# Substitutions in a minibinder against a halobacterial nuclear transport factor 2 family protein

The starting design is a 68-residue helical minibinder that lies across the strands of its target, a nuclear transport factor 2 family protein from Halobacteria.

Target sequence: MATLQAATTSNGVTVIDVQAVRELCESYCFGTLDWEVDDNDRLSIWGYDAFEVYGRRENGLPDYEAGQRTHEFLRALATYVEEDDELDIQTAGFTKCRFPVLASRYVVRHGDVLRADLRTLEPIED

Starting design: QIDIDVDELSEEDREIFDEAMSYAEEAAENGDEELSEENLQKAIMIALNMPDKEAGWKLAVYIVQKFQ

This is the structural model for those sequences.
Amino acid sequence: MATLQAATTSNGVTVIDVQAVRELCESYCFGTLDWEVDDNDRLSIWGYDAFEVYGRRENGLPDYEAGQRTHEFLRALATYVEEDDELDIQTAGFTKCRFPVLASRYVVRHGDVLRADLRTLEPIED
Amino acid sequence: QIDIDVDELSEEDREIFDEAMSYAEEAAENGDEELSEENLQKAIMIALNMPDKEAGWKLAVYIVQKFQ
Repeated sequence: MATLQAATTSNGVTVIDVQAVRELCESYCFGTLDWEVDDNDRLSIWGYDAFEVYGRRENGLPDYEAGQRTHEFLRALATYVEEDDELDIQTAGFTKCRFPVLASRYVVRHGDVLRADLRTLEPIED
Repeated sequence: QIDIDVDELSEEDREIFDEAMSYAEEAAENGDEELSEENLQKAIMIALNMPDKEAGWKLAVYIVQKFQ
């Protein structure tokens, strides 16, 4: 089986508006990844999956046919990130039989989102 | 060549990481892809859980590239 076996982790990032961040995160589907805003107003994301964000259908299930909304989510999240902090989301893993190997990273700062695959950070594009 | 600062790991995590990399390399040389993948996942989780996210990212990239 050539199923992707990946894991995603992040640090905790201080957010400006906890309720808005909870509502934002609740409006998307993260597959099997979890998120939490802790008692210090820090958001973190983690789990055994790639970092892929989807919208919700009317029945609450992920809308896979509409495609990923990962960049949309991250741009919205960036408005709530504290100005002197950043969320660093890292994913790594591989498919069985070593095909293909995945490493990717998003860094979310106040008003800005950067992406790296393997080695470098670049601003995200539409 | 490795441009990775593994000194950022605790002694316990370094030991786990080194063992996992060793077993993954041996398993890959023997064609045991499932055992190699199991040990690579342990090494990857060490990297992903580092508090210094920049060091962790460099380590994760190293692991992925080494076993492509």

Binder helix 2 runs from target Phe94 to target Thr9, while helix 3 reaches target Gln90, Arg105 and Leu118. All structures and binding effects here are computed, not measured. Each mutant is made from the baseline, the best design so far, and compared with it.

## E37N+L40V+V61L

Can you tell me if E37N+L40V+V61L compromises predicted binding?

Result: Yes, predicted binding is compromised. Binder Glu37 and Leu40 rest on target Phe94, and binder Val61 on target Leu118. The mutant has no reliable placement; shorter side chains may leave Phe94 poorly covered.

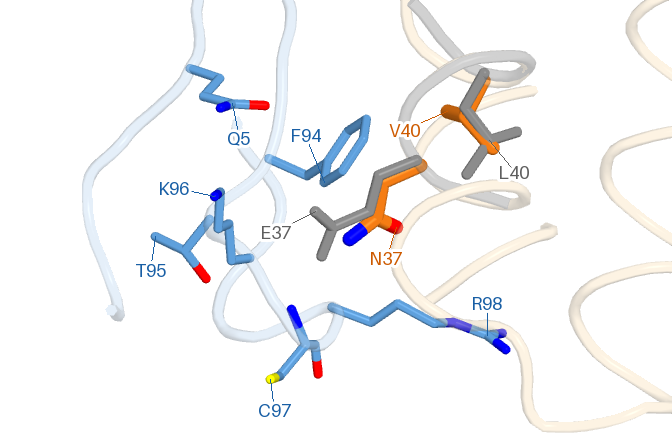
E37N and L40V near target Phe94, overlaid on the baseline pose, with old side chains gray, new ones orange and target residues blue. Here and below, any dashes link polar atoms that lie close in one sampled model; the text follows the consensus of the predictions, so the two can differ.

## A28P+L48T+A60P

Would A28P+L48T+A60P strengthen the modelled grip?

Result: No, the modelled grip weakens. Binder Leu48 sits against target Ala7, Thr9, Gln90 and Ala92, and threonine offers less nonpolar surface. Both prolines also fall within helices, which they could distort. The mutant's position is uncertain.

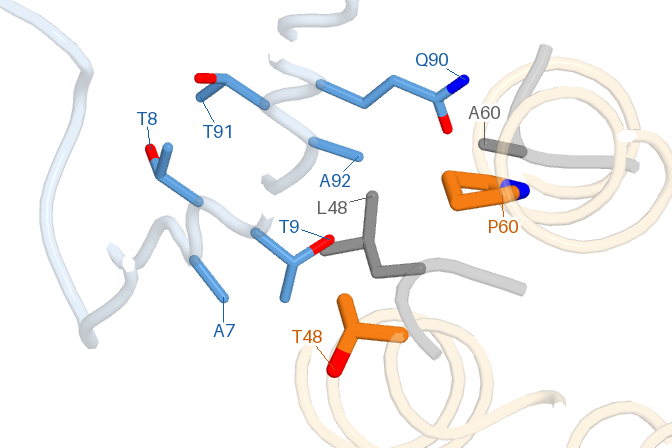
L48T and A60P near target Thr9 and Ala92, overlaid on the baseline pose.

## V64A

Is the V64A mutant likely to gain or lose affinity?

Result: It is predicted to lose affinity. Binder Val64 contacts target Val101 and Leu102, whereas the alanine mutant finds no dependable pose. Removing two methyl groups probably leaves this nonpolar patch underfilled.

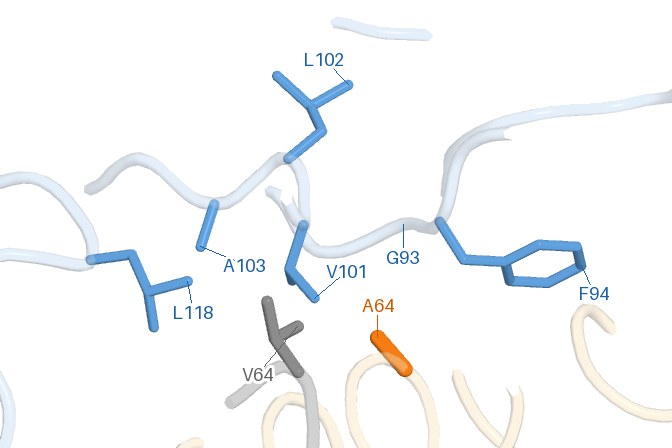
V64A beside target Val101 and Leu102.

## E37S+M45Y+F67H

Is it true that E37S+M45Y+F67H would impair predicted recognition?

Result: True, predicted recognition suffers, and the docking is unresolved. Binder Met45 fits against target Ala7 and Tyr48, where a rigid ring may be awkward. Binder Glu37, which touches target Phe94, and the noncontacting binder Phe67 change too, so the cause is unclear.

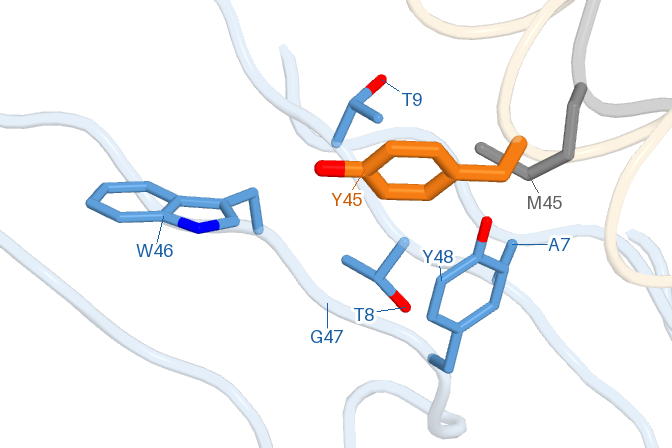
M45Y beside target Ala7 and Tyr48.

## E37L

Is the E37L mutant predicted to be the better binder?

Result: No, it is predicted comparable, and the baseline stays. Leucine keeps the contact with target Phe94 and adds target Gln5, while binder Leu48 loses target Ala92. The glutamate's charge appears dispensable.

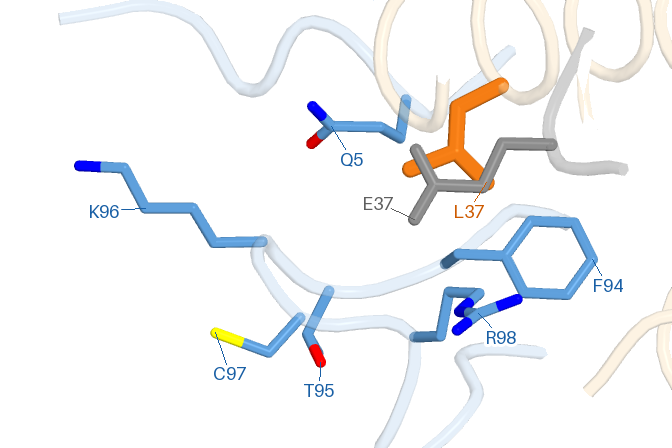
E37L beside target Gln5 and Phe94.

## A28D+E37G+W57D

Does A28D+E37G+W57D compromise predicted binding?

Result: Yes, predicted binding declines, with no clear pose. Binder Trp57 spreads over target Gln90, Ala103, Ser104, Arg105 and Ala116, a surface that a small, charged aspartate cannot cover. Glycine may also loosen helix 2.

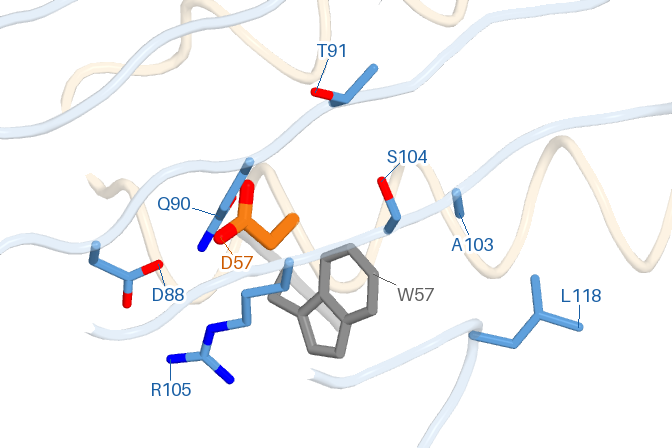
W57D near target Gln90, Ala103 and Arg105, overlaid on the baseline pose.

## K53R

Would K53R strengthen the modelled grip?

Result: Yes, the modelled grip strengthens, and this mutant becomes the baseline. Binder Lys53 already hydrogen-bonds to target Thr9 and Gln90. Arginine keeps those bonds, adds others to the backbone of target Thr9 and Asp88, and forms a salt bridge with Asp88. Its broad guanidinium group probably suits this cluster of acceptors.

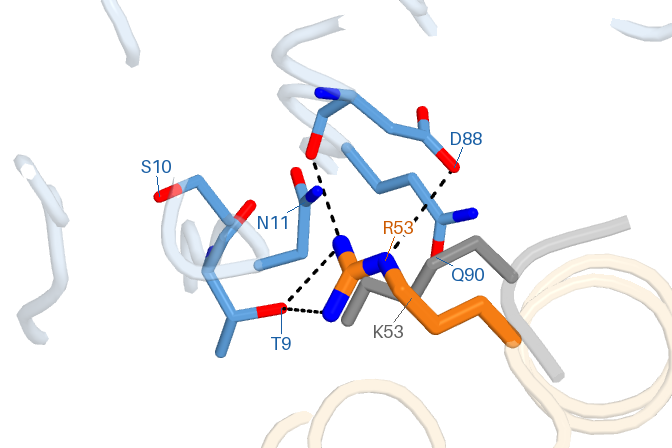
K53R among target Thr9, Asp88 and Gln90.

## N30D+E33D+E37A

Is N30D+E33D+E37A likely to gain or lose affinity?

Result: It is predicted to gain affinity, and all three substitutions are carried forward. Binder positions 30 and 33 have no lasting target contact before or after, and binder Ala37 touches target Gln5 as the glutamate did. The contacts do not explain the gain.

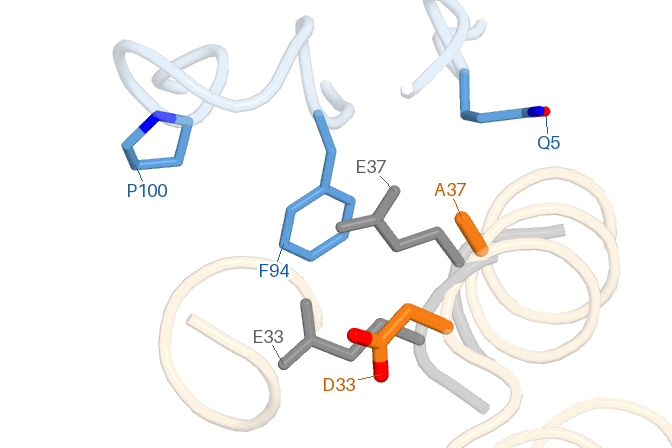
E37A and E33D with target Gln5, Phe94 and Pro100.

## I44M+L48V+R53S

Is it true that I44M+L48V+R53S would impair predicted recognition?

Result: True, predicted recognition is severely impaired, and no pose is convincing. Binder Ile44 contacts target Ala92, while binder Leu48 and Arg53 both engage target Thr9 and Gln90. Valine and serine are probably too short to replace that packing and hydrogen bonding.

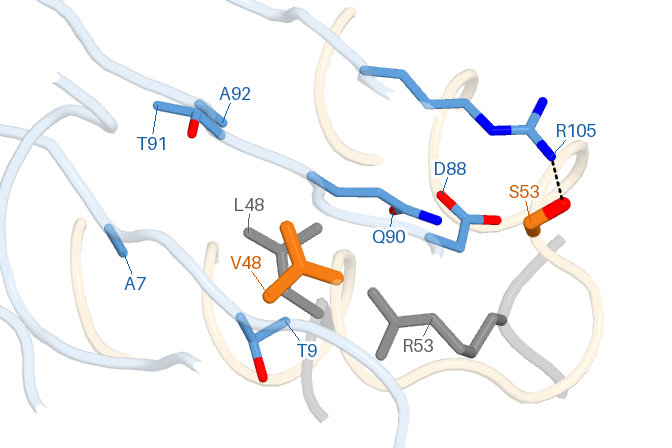
R53S and L48V near target Thr9, Asp88 and Gln90.

## R53F

Is the R53F mutant predicted to be the better binder?

Result: No, it is predicted far worse and cannot be placed reliably. A phenyl ring offers neither the arginine's hydrogen bonds to target Thr9 nor its charge for target Asp88. Bulk alone seems insufficient here.

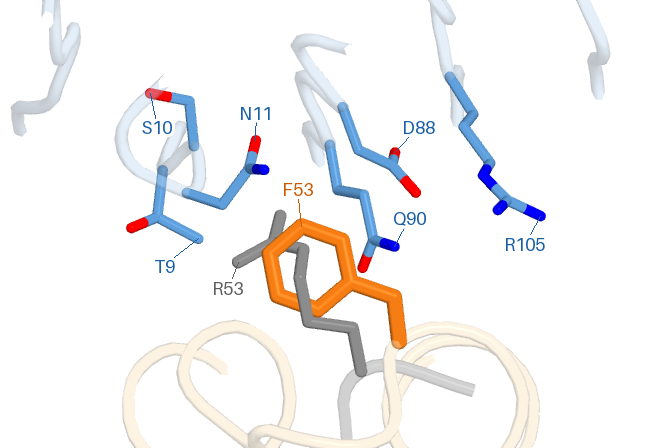
R53F near target Thr9 and Asp88.

## E38L+E54I+I63V

Can you tell me if E38L+E54I+I63V compromises predicted binding?

Result: Yes, predicted binding drops sharply, leaving the pose in doubt. Binder Glu38 and Ile63 only graze the target, but binder Glu54 forms a salt bridge with target Arg105. Losing that charge pair is a plausible cause.

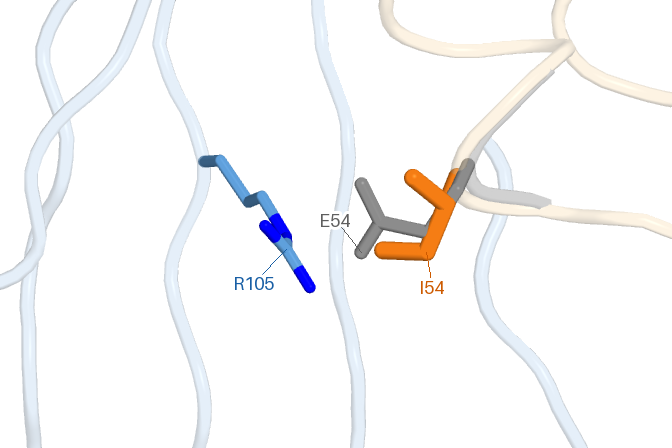
E54I beside target Arg105.

## E38L+L48Q+A60S

Would E38L+L48Q+A60S strengthen the modelled grip?

Result: No, the modelled grip is much weaker. Binder Gln48 adds hydrogen bonds to the backbone of target Ala7 and Gln90 but gives up leucine's packing against them and target Thr91. Binder Leu38 and Ser60 make no lasting contact, and binder Gln41 loses target Gln5 and Ala6. The new bonds may not repay the cost of burying an amide.

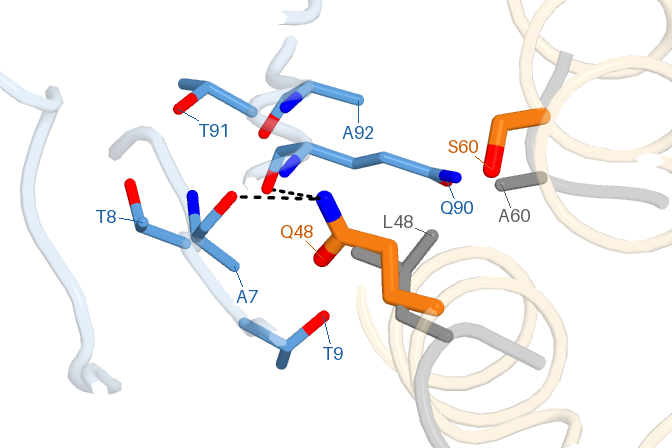
L48Q and A60S near target Ala7, Gln90 and Ala92.

## E34Q+M45A+E54S

Is E34Q+M45A+E54S likely to gain or lose affinity?

Result: It is predicted to lose a great deal, and its placement is uncertain. Alanine lacks binder Met45's reach to target Ala7, Gly47 and Tyr48, and serine cannot form a salt bridge with target Arg105. Either could matter; binder Glu34 is peripheral.

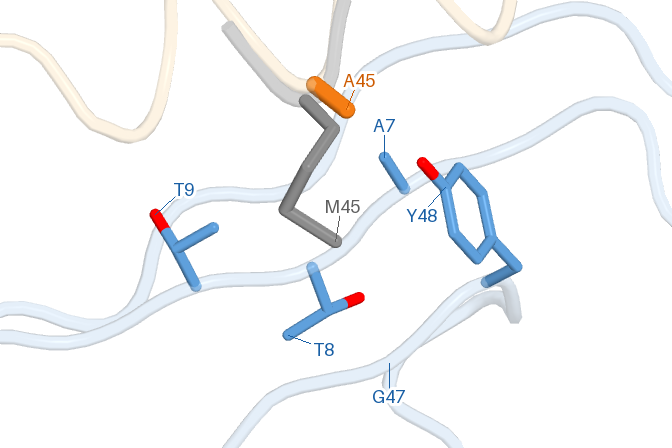
M45A near target Ala7, Gly47 and Tyr48.

## L48F

Is it true that L48F would impair predicted recognition?

Result: True, predicted recognition is greatly impaired, with no trustworthy pose. Binder Leu48 nestles among target Ala7, Thr9, Gln90 and Thr91. Phenylalanine is also nonpolar, so the site probably selects for size and shape as well.

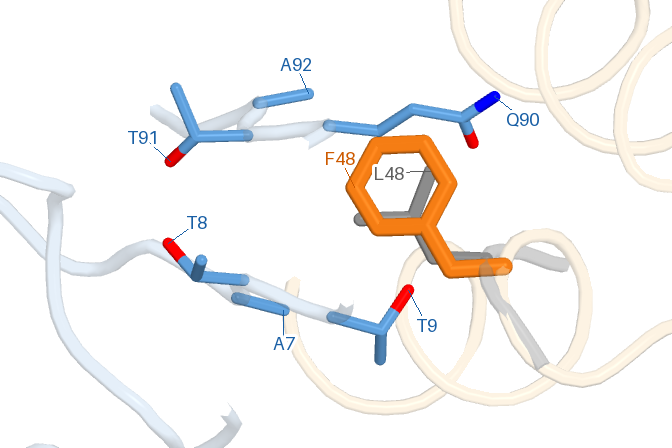
L48F among target Ala7, Thr9 and Gln90.

## S36L+Q41M+A60I

Is the S36L+Q41M+A60I mutant predicted to be the better binder?

Result: Yes, it is predicted far better and becomes the baseline. Binder Leu36 reaches target Phe99, where serine had no contact. Binder Met41 trades a hydrogen bond to target Ala6 for packing against target Phe94, and binder Ile60 settles onto target Ala92, which alanine only brushed. Binder Asp33 and Ala37 also meet Phe99. The wider nonpolar contact probably outweighs the accompanying loss of binder Arg53's salt bridge, though no single substitution can be credited.

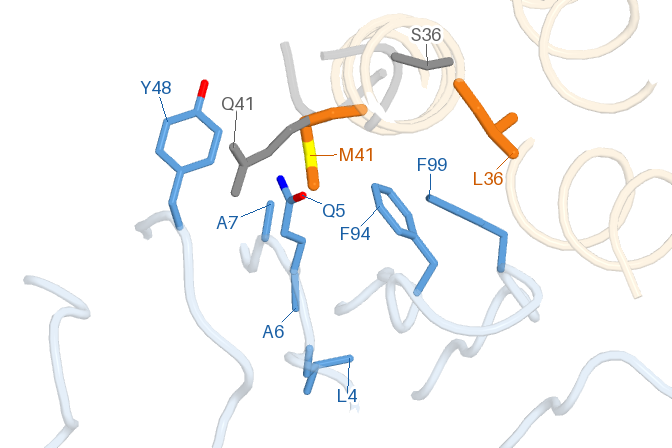
Q41M and S36L near target Ala6, Tyr48, Phe94 and Phe99.

## E54Y+W57L+Q68L

Does E54Y+W57L+Q68L compromise predicted binding?

Result: Yes, predicted binding falls steeply, and the docking is doubtful. Binder Glu54 and Trp57 both engage target Arg105, so removing the charge and the indole together may leave it poorly partnered. Binder Gln68, which touches target Thr120, changes too.

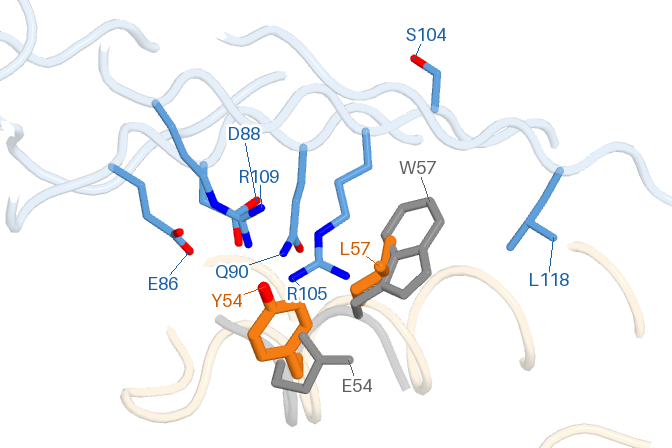
W57L and E54Y near target Gln90, Arg105 and Leu118, overlaid on the baseline pose.

## L36N+L48Y+G56F

Would L36N+L48Y+G56F strengthen the modelled grip?

Result: No, the modelled grip weakens greatly, and no clear pose emerges. Asparagine replaces a nonpolar partner of target Phe99. Binder positions 48 and 56 both lie near target Gln90, where two new rings probably crowd the interface.

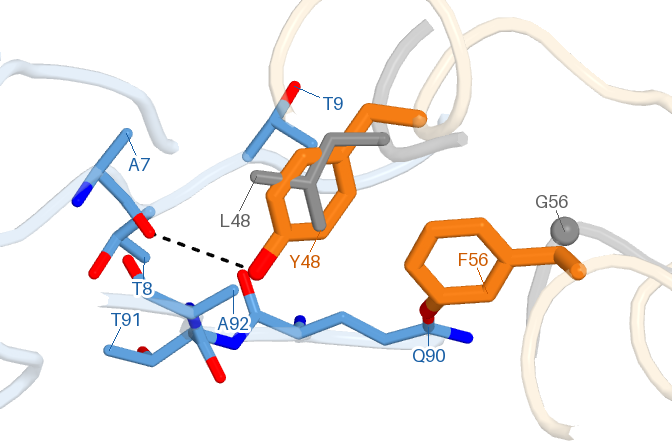
L48Y and G56F near target Thr9 and Gln90.

## D33S+L40I+F67Y

Is D33S+L40I+F67Y likely to gain or lose affinity?

Result: It is predicted to lose affinity. Binder Ser33 loses target Phe99, and binder Ile40 keeps target Phe94 but loses Phe99 and Val101. Binder Tyr67 lacks the phenylalanine's packing and backbone hydrogen bond with target Val101. Even conservative substitutions seem able to loosen this patch.

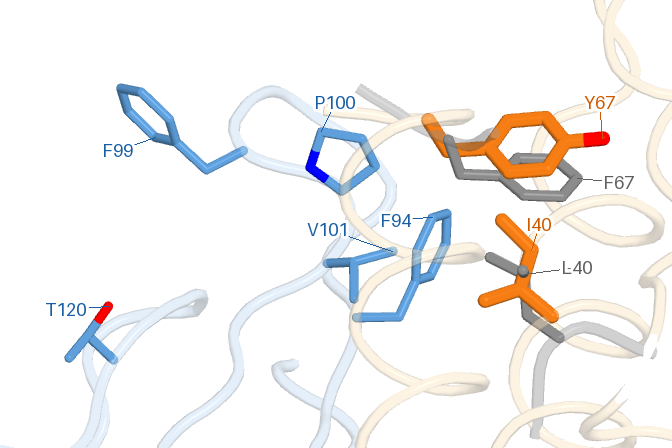
L40I and F67Y near target Phe94, Phe99 and Val101.

## The resulting design

The best design carries N30D+E33D+S36L+E37A+Q41M+K53R+A60I. It is predicted to bind far better than the start, with a confidently modelled interface.

Final sequence: QIDIDVDELSEEDREIFDEAMSYAEEAAEDGDDELLAENLMKAIMIALNMPDREAGWKLIVYIVQKFQ

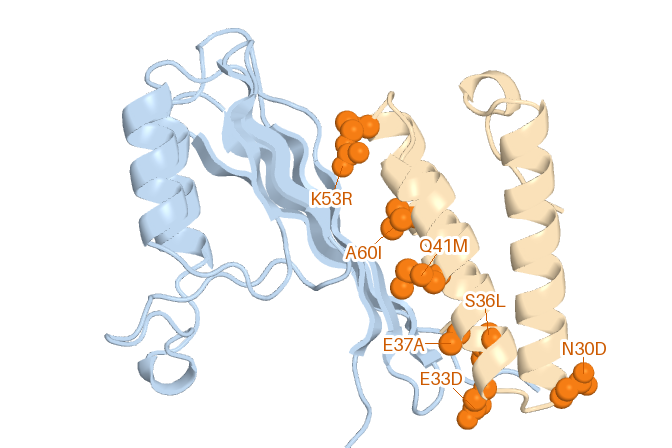
The final complex, with the target pale blue, the binder pale orange and side chains that differ from the start as orange spheres.

## What does this target want from a binder?

The predictions favor broad nonpolar cover of target Ala92, Phe94, Phe99 and Val101, supplied by binder Leu36, Ala37, Leu40, Met41, Ile44, Ile60, Ile63, Val64 and Phe67. They also favor leucine at binder position 48, against target Ala7, Thr9 and Gln90; every smaller, polar or aromatic replacement appears in a mutant predicted to be worse.

At binder position 53 they favor arginine, a long hydrogen-bond donor for target Thr9 and Asp88. Binder Glu54 and Trp57, beside target Arg105, and Met45, against target Tyr48, also seem worth keeping, though none is tested alone.

The clearest things to avoid are phenylalanine at binder position 48 or 53 and alanine at 64, each predicted to weaken binding by itself. Helical prolines and added rings near target Gln90 look unfavorable too, but that evidence comes only from combined substitutions.